Student: What is the target, and how does the starting design sit on it? I have these sequences.

Target, a DUF1801 domain-containing protein from a Chloroflexota bacterium: MRGVMTQMKGKTSQSKPRDVEAYIAAAPKAVQTLLNELRQVIKSAAPQAKEKISYGMPSYDHHGRVAYFAGYEGHVGLYGVAHVKTAHDDEVTQYLESQSTLRFPVGQRLPVALIRKLIEARVKENEAERP

Starting design, a 79-residue minibinder: SKKLKYFVRIKKVGEDKYKAEVIDENNKKLTASLSSDKNYYTVEIFDEKDEILGPKQIPKSVLENKDEFELEIEFDEDD

Predicted starting complex, target first:
Amino acid sequence: MRGVMTQMKGKTSQSKPRDVEAYIAAAPKAVQTLLNELRQVIKSAAPQAKEKISYGMPSYDHHGRVAYFAGYEGHVGLYGVAHVKTAHDDEVTQYLESQSTLRFPVGQRLPVALIRKLIEARVKENEAERP
Amino acid sequence: SKKLKYFVRIKKVGEDKYKAEVIDENNKKLTASLSSDKNYYTVEIFDEKDEILGPKQIPKSVLENKDEFELEIEFDEDD
């Protein structure tokens, strides 16, 4: 049984970005610095990961998917690392939007050490699972 | 590219708090999250492998003053 349905048209009229630099340049200006910082943290923590665009957002692969991120009006989302076994400590909990999503608001510094730890742990999981 | 359709229900779960429930065209429940900004909710949908299938932004003005909203959301598959 369906209630009142609001239909959202599929994608925006623009094509997906060609690369992560194009993605960040087209993102809301308020989050562009935060996106660049996040990109550098991930690249530093996973230097062998391949950077590409997947599902319209920056993604990183190393023996499988490491992480995705996206920028919005007032925050950045980080996906793919919330389930890492170390994620139950109090530090991670303050950034959890859900069991699968970390949220970082504009106007606050990224928790770089935490993000690095999560990315490194995910890389280690991937290598163990798919040598 | 292939188009993927999902049925999203946004439900009020507390004072000014909402959650998203998502099913695919085969009535299979998927993991979803709902994040919020000044003017938008953002729905993130994850497949059974925990790979993200979104995100999709929904203007808050479309959903104002309702305890429950149902939406049909469509994505293009990149892979």

Tutor: Every structure and outcome here is computed, and none comes from an assay. The binder lays its strands across the target's strands and loops. Binder Ile52 rests against target Met57, Tyr68 and Tyr79. Binder Asp37 forms a salt bridge with target Arg103, as binder Glu51 does with target Arg65. The binder's sixth strand pairs with the backbone of the target's N-terminal loop. Each variant is built on the best design so far, the parent, and compared with it.

Student: What happens on changing binder glutamate 51 to arginine?

Tutor: The variant is far less likely to bind, by the model. Glu51 pairs with target Arg65 and hydrogen-bonds to target Tyr68, whereas the variant cannot be placed reliably. Putting a positive charge opposite that arginine probably turns attraction into repulsion. The starting design remains the parent.

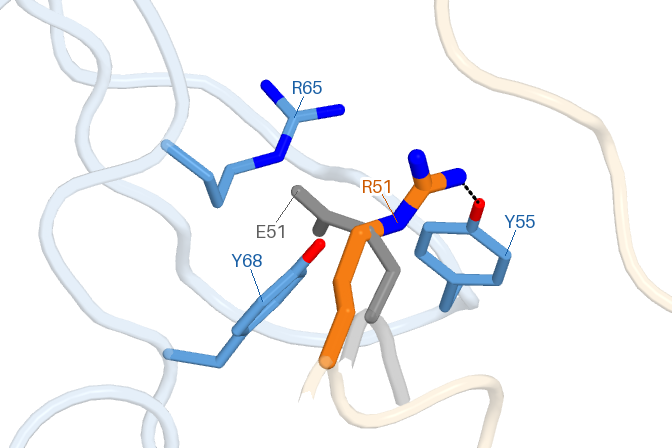
Glutamate 51 (gray) to arginine (orange), with target Tyr55, Arg65 and Tyr68 in blue. Throughout, dashed lines are the polar contacts of just the one model drawn; the description keeps to bonds found in a majority of the models.

Student: What about asparagine 27 to glycine, proline 55 to asparagine and isoleucine 73 to leucine?

Tutor: This variant outperforms the parent in silico, and all three swaps are carried forward. Binder position 27 has no lasting contact. In the fifth strand, Pro55 lies against target Met57 and Tyr72, while Asn55 keeps only the tyrosine. Binder Leu73 grazes target Thr12. The binder shifts, its Glu44 gaining a hydrogen bond to target Thr101 and its Asp37 escaping the like charge of target Glu73. Removing proline may relax the strand, but no swap can be credited alone.

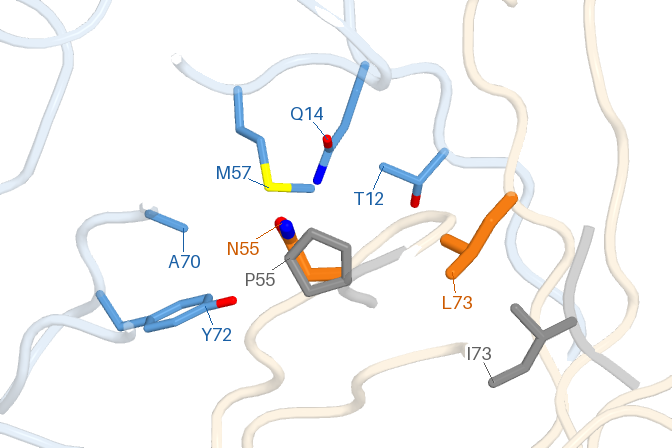
Proline 55 to asparagine and isoleucine 73 to leucine, with target Thr12, Met57 and Tyr72.

Student: And arginine 9 to glutamate with leucine 73 to phenylalanine?

Tutor: The pair is predicted to weaken binding and is dropped. Binder position 9 has no steady contact either way. Phe73 loses leucine's faint touch on target Thr12, while binder Asp78 gains contact with target Tyr55. These small changes don't explain the result.

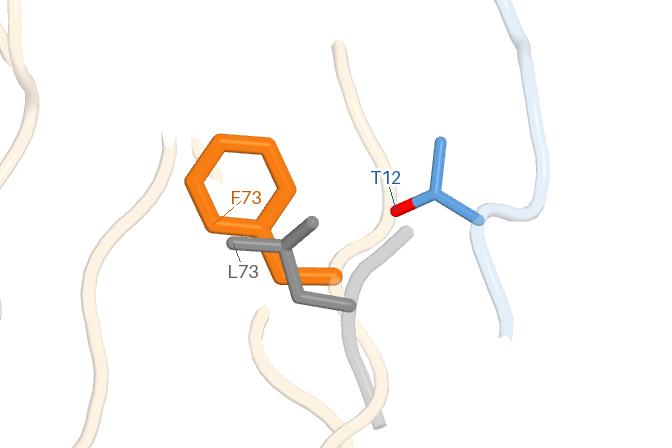
Leucine 73 to phenylalanine, with target Thr12.

Student: How do leucine 4 to glutamine, tyrosine 40 to lysine and aspartate 50 to alanine fare?

Tutor: They make a far poorer predicted binder, so the parent stays. In the parent, Leu4 leans on target Tyr55, Tyr40 lies against target Glu73, and Asp50 hydrogen-bonds to target Gln99. The variant alters all these sites and has no trustworthy placement, so the blame cannot be divided.

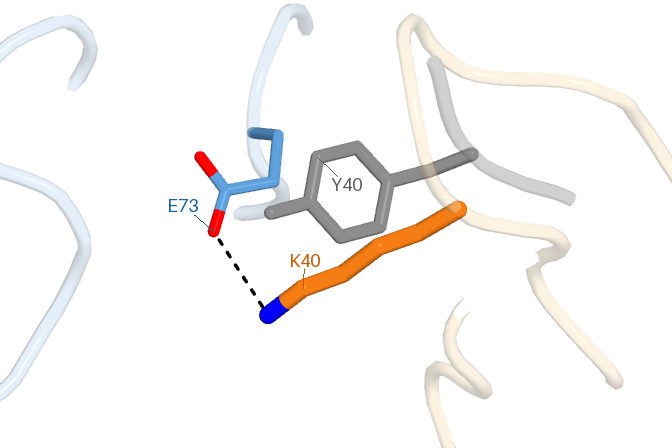
Tyrosine 40 to lysine, with target Glu73.

Student: What about aspartate 37 to histidine, phenylalanine 75 to leucine and aspartate 78 to phenylalanine?

Tutor: That set is predicted to be strongly deleterious and is discarded. The parent's Asp37 bridges to target Arg103 and hydrogen-bonds to target His75, its Asp78 pairs with target Lys16, and its Phe75 has no stable contact. The variant finds no convincing position. Losing acids that face positive charges is a plausible cause, though neither loss is tested alone.

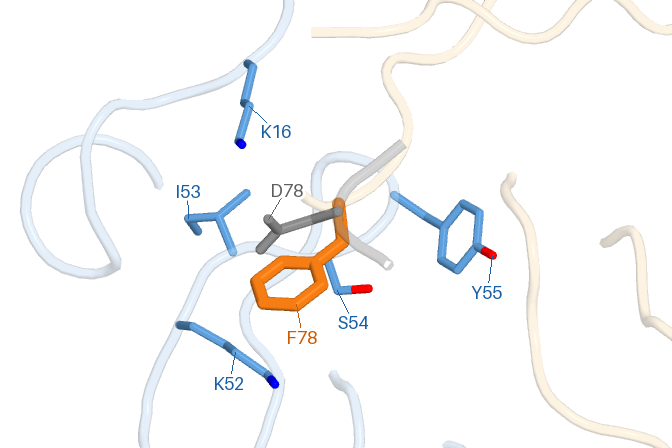
Aspartate 78 to phenylalanine, with target Lys16, Lys52 and Tyr55.

Student: And tyrosine 40 to lysine with glutamate 77 to glutamine?

Tutor: The variant underperforms badly in silico and is set aside. The parent's Tyr40 rests on target Glu73 and its Glu77 brushes target Tyr55, but the new contacts cannot be read with confidence. Both variants carrying Lys40 fare very poorly, which casts suspicion on it without proof. A lysine near a glutamate looks attractive on paper, so simple charge pairing doesn't explain this.

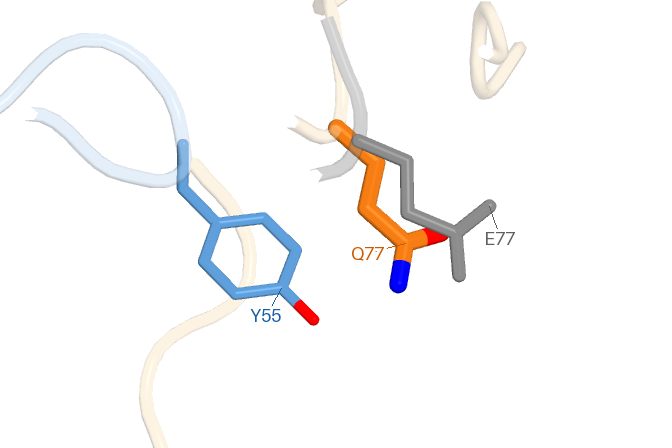
Glutamate 77 to glutamine, with target Tyr55.

Student: What does glutamate 74 to isoleucine do?

Tutor: It is predicted to be neutral, and the parent stands. Binder Glu74 has a salt bridge to target Lys11 and a backbone hydrogen bond with target Thr12, and Ile74 keeps neither. Perhaps this target loop is mobile enough that those particular links are worth little.

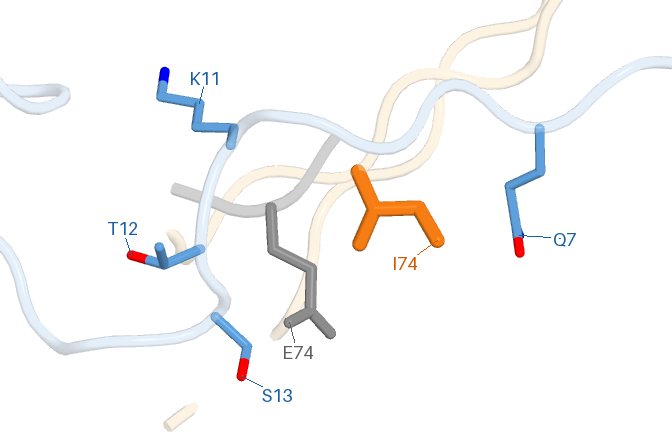
Glutamate 74 to isoleucine, with target Lys11, Thr12 and Ser13.

Student: How about threonine 42 to leucine, glutamine 57 to tyrosine and phenylalanine 75 to arginine?

Tutor: The result is a poorer predicted binder and is not kept. Binder Leu42 still meets target Tyr72 but loses threonine's contact with target His75. Binder Tyr57 preserves glutamine's contacts, and Arg75 reaches target Tyr55, while binder Leu53 loses that ring. The bulkier side chains may disturb the fit, but their effects cannot be separated.

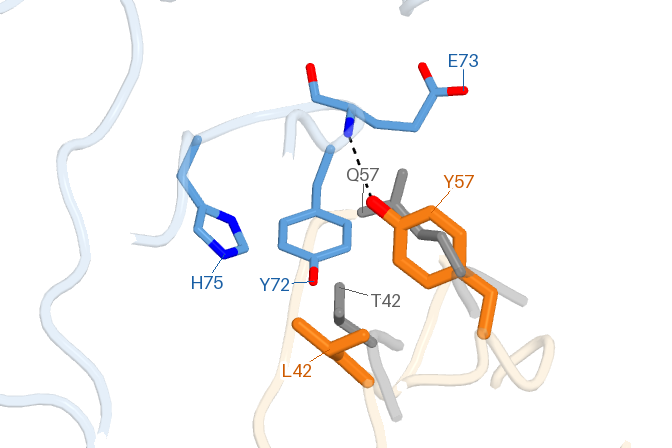
Glutamine 57 to tyrosine and threonine 42 to leucine, with target Tyr72, Glu73 and His75.

Student: And aspartate 50 to glutamate?

Tutor: Predicted binding is essentially unchanged, so aspartate stays. The longer acid retains the hydrogen bond to target Gln99 and adds others to target His83 and Ser100. Elsewhere, contacts with target Thr101, Thr6 and Met5 are lost, which may cancel the gain.

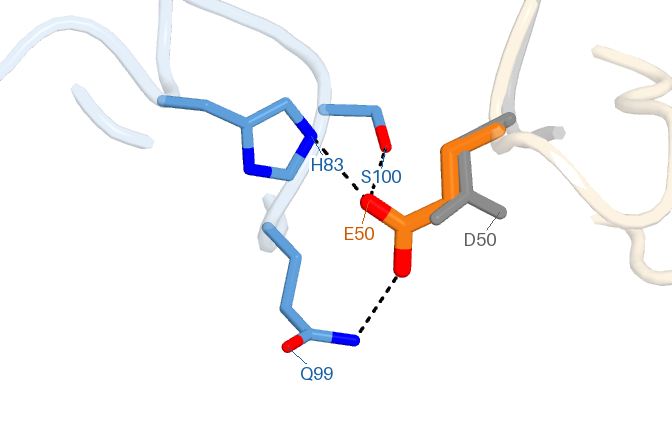
Aspartate 50 to glutamate, with target His83, Gln99 and Ser100.

Student: What comes of lysine 66 to asparagine with glutamate 74 to leucine?

Tutor: By the model, this variant is less likely to bind, and it is dropped. Binder Lys66 lies against target Thr6, which Asn66 hardly reaches. Binder Leu74 gives up the links to target Lys11 and Thr12 and only skims Ser13. Isoleucine loses those links harmlessly, so the cost may lie with position 66 or with leucine itself.

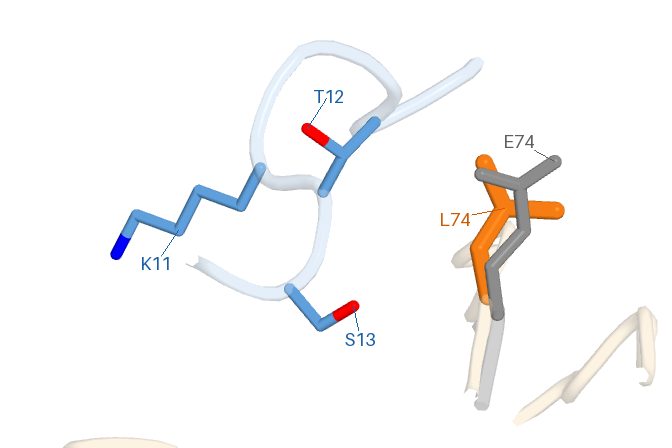
Glutamate 74 to leucine, with target Lys11, Thr12 and Ser13.

Student: What about glycine 54 to leucine and aspartate 76 to tyrosine?

Tutor: Together they are predicted to be deleterious, leaving the parent in place. Binder position 54 has no steady contact in either form. Position 76 trades light touches on target Lys16 and Tyr55 for one on Gly10. The binder moves, its Glu51 switching from target Arg65 to Arg122 and its Leu53 leaving target Tyr55. Added bulk may force the move.

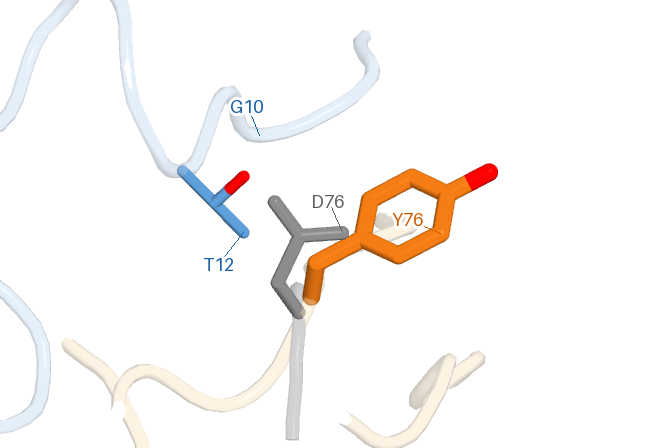
Aspartate 76 to tyrosine, with the old binder laid onto the new pose and target Gly10 and Thr12 drawn.

Student: And glycine 54 to serine?

Tutor: It performs on a par with the parent in silico and is not adopted. Neither residue holds on to the target, and binder Glu44 merely loses its packing against target Thr101. There seems to be room for a small side chain, but no reward.

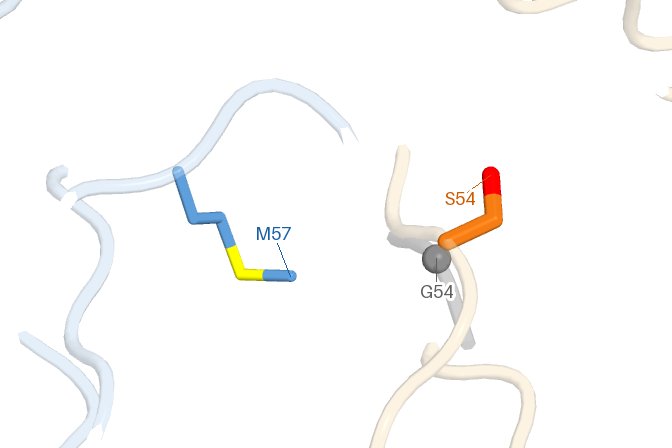
Glycine 54 to serine, with target Met57.

Student: How do leucine 53 to valine and glutamine 57 to glutamate fare?

Tutor: They are predicted to strengthen binding, and this variant becomes the parent. Binder Val53 keeps the contact with target Tyr55. Binder Glu57 keeps those with target Tyr72 and Glu73, despite the latter's like charge. Elsewhere, binder Phe75 now meets target Tyr55, binder Asp76 pairs with that tyrosine's backbone, and binder Asp37 bonds to the backbone of target Gly74, although the bridge to target Arg65 lapses. Valine suits strands and might steady this one, but the swaps aren't tested separately.

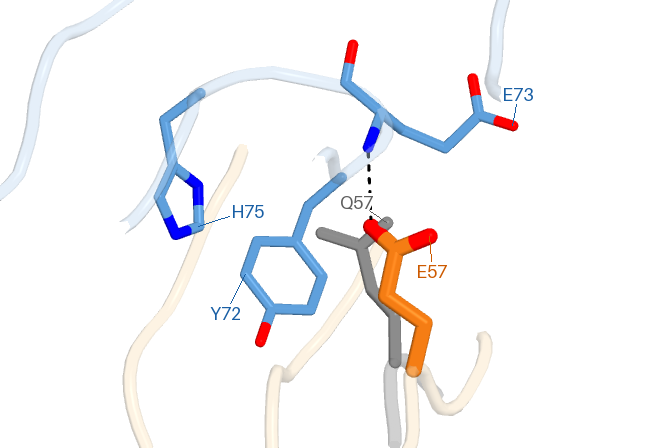
Glutamine 57 to glutamate, with target Tyr72, Glu73 and His75.

Student: What does phenylalanine 75 to valine do?

Tutor: It gives a far better predicted binder, which takes over as parent. Binder Phe75 presses against target Tyr55, whereas Val75 only grazes it. Binder Glu51 regains its bridge to target Arg65 and binder Lys56 hydrogen-bonds to target Thr12, while binder Asp79 loses a bridge to target Lys16. The gain belongs to this swap, yet its own contact shrinks. A compact, beta-branched residue may favor the strand and let its neighbors settle better.

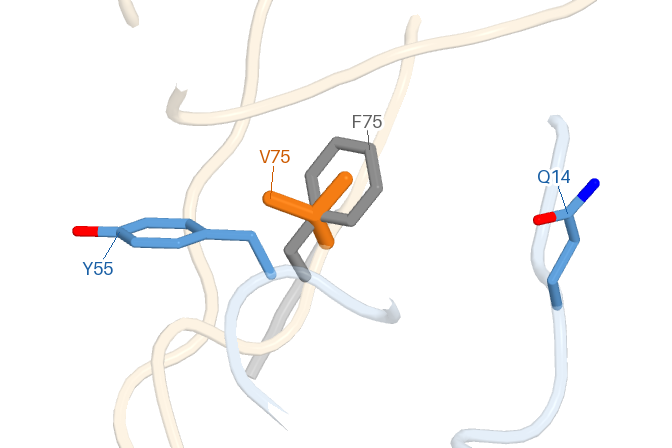
Phenylalanine 75 to valine, with target Gln14 and Tyr55.

Student: And valine 53 to lysine?

Tutor: The variant is about as likely to bind, by the model, so valine is retained. Binder Lys53 still lies along target Tyr55 and adds a hydrogen bond to it. Its hydrocarbon stem probably substitutes for valine, while the new bond may do little more than replace one to water.

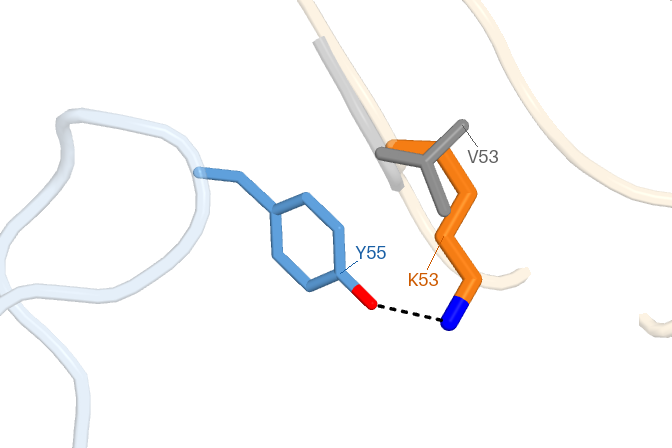
Valine 53 to lysine, with target Tyr55.

Student: What about tyrosine 6 to phenylalanine, lysine 12 to arginine and serine 33 to lysine?

Tutor: This combination underperforms in silico and is left behind. Binder positions 6 and 12 make no lasting contact. Binder Ser33 scarcely reaches target Ser98, while Lys33 rests on it and forms a hydrogen bond. However, binder Ser35 loses target Glu97, and binder Glu44 loses target Thr101.

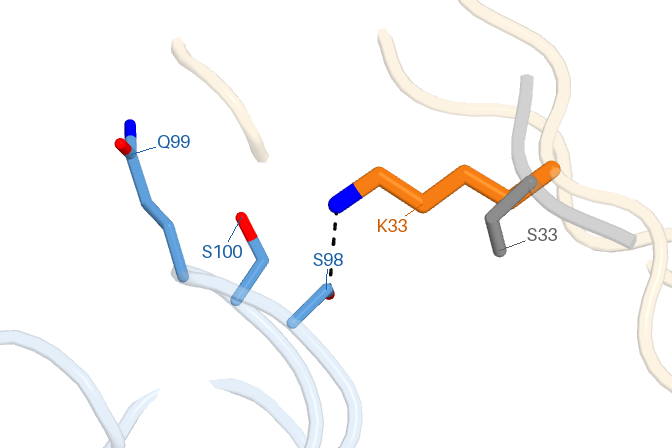
Serine 33 to lysine, with target Ser98, Gln99 and Ser100.

Student: And serine 33 to lysine by itself?

Tutor: That too is predicted to weaken binding, so the lysine alone is enough to do harm, and serine stays. It makes the same contacts with target Ser98, this time without those neighboring losses. The contacts therefore don't explain the penalty, though a long, charged side chain may fit poorly beside this loop.

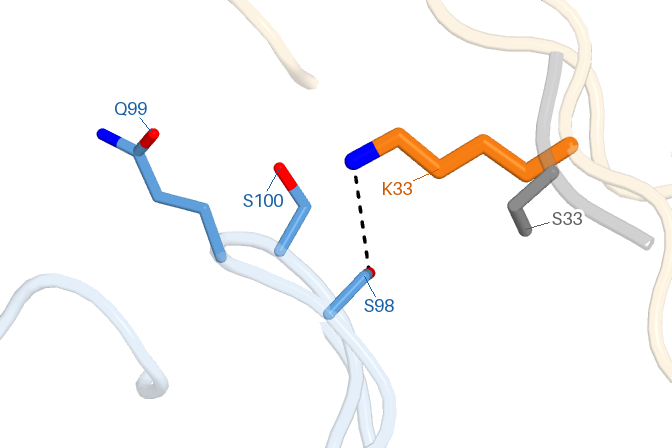
Serine 33 to lysine alone, with target Ser98, Gln99 and Ser100.

Student: How about glutamate 57 to aspartate, glutamate 70 to arginine and leucine 71 to valine?

Tutor: The set is predicted to be neutral, and the parent is unchanged. The shorter binder Asp57 keeps target Tyr72 but loses target Glu73, which binder Asp37 and Tyr40 engage further, perhaps compensating. Binder Val71 loses leucine's hold on target Thr12 and, like either residue at position 70, only brushes the target's N-terminal loop.

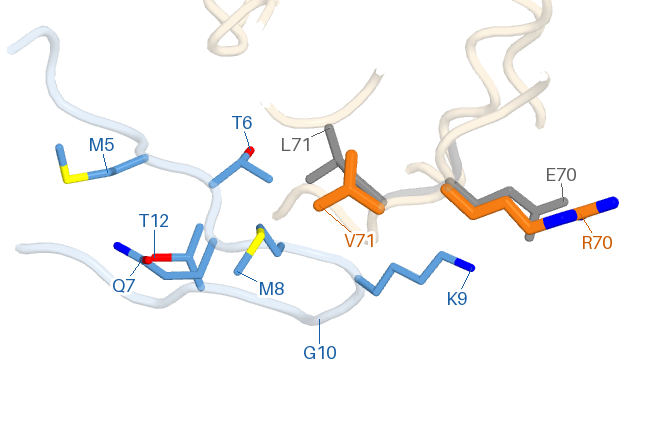
Glutamate 70 to arginine and leucine 71 to valine, with target Thr6, Gln7, Lys9, Gly10 and Thr12.

Student: And aspartate 16 to glycine, serine 36 to glutamate and tyrosine 40 to serine?

Tutor: In silico the variant roughly matches the parent, and it is not taken up. Binder position 16 has no steady contact. Position 36 bonds to target Arg103 through its backbone, which glutamate can also do. Binder Ser40 replaces the ring's contact with target Glu73 with hydrogen bonds, so an aromatic residue seems unnecessary there.

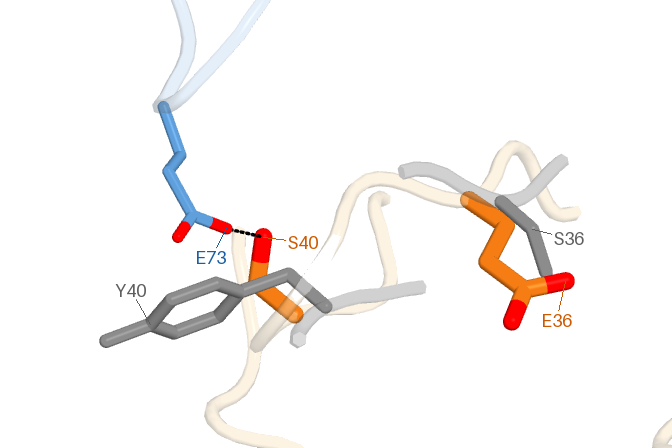
Serine 36 to glutamate and tyrosine 40 to serine, with target Glu73.

Student: Which design is best overall?

Tutor: The one that introduces Val75. It is a far better predicted binder than the start, with a confidently modelled interface. It carries asparagine 27 to glycine, leucine 53 to valine, proline 55 to asparagine, glutamine 57 to glutamate, isoleucine 73 to leucine and phenylalanine 75 to valine.

Its sequence is: SKKLKYFVRIKKVGEDKYKAEVIDENGKKLTASLSSDKNYYTVEIFDEKDEIVGNKEIPKSVLENKDEFELELEVDEDD

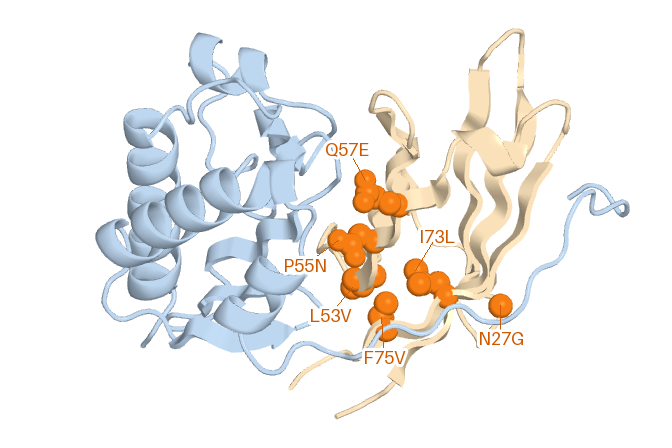
The final complex, with the target pale blue, the binder pale orange and side chains that differ from the start as orange spheres.

Student: So what does this target want from a binder?

Tutor: The predictions favor a hydrophobic center with acids around it. Binder Ile52, never varied here, sits against target Met57, Tyr68 and Tyr79, and binder Glu44 hydrogen-bonds to target Tyr79 and Thr101. Acids at binder positions 37, 51 and 78 face target Arg103, Arg65 and Lys52 respectively, with the clearest evidence for position 51.

They also favor compact valine over phenylalanine at binder position 75, with the following residues pairing with the backbone of target Ile53 and Tyr55. Binder position 53 suits a side chain that can lie along target Tyr55, while binder Thr42, Asn55 and Glu57 gather around target Tyr72. Positions 50 and 74 have some latitude.

The predictions argue against arginine at binder position 51 and lysine at 33. Less certainly, because those swaps come in groups, they discourage lysine at 40, bulk at 54 and 76, and removing the acids at 37 and 78. An added hydrogen bond does not by itself mean stronger predicted binding, so judge each swap by how the whole interface responds.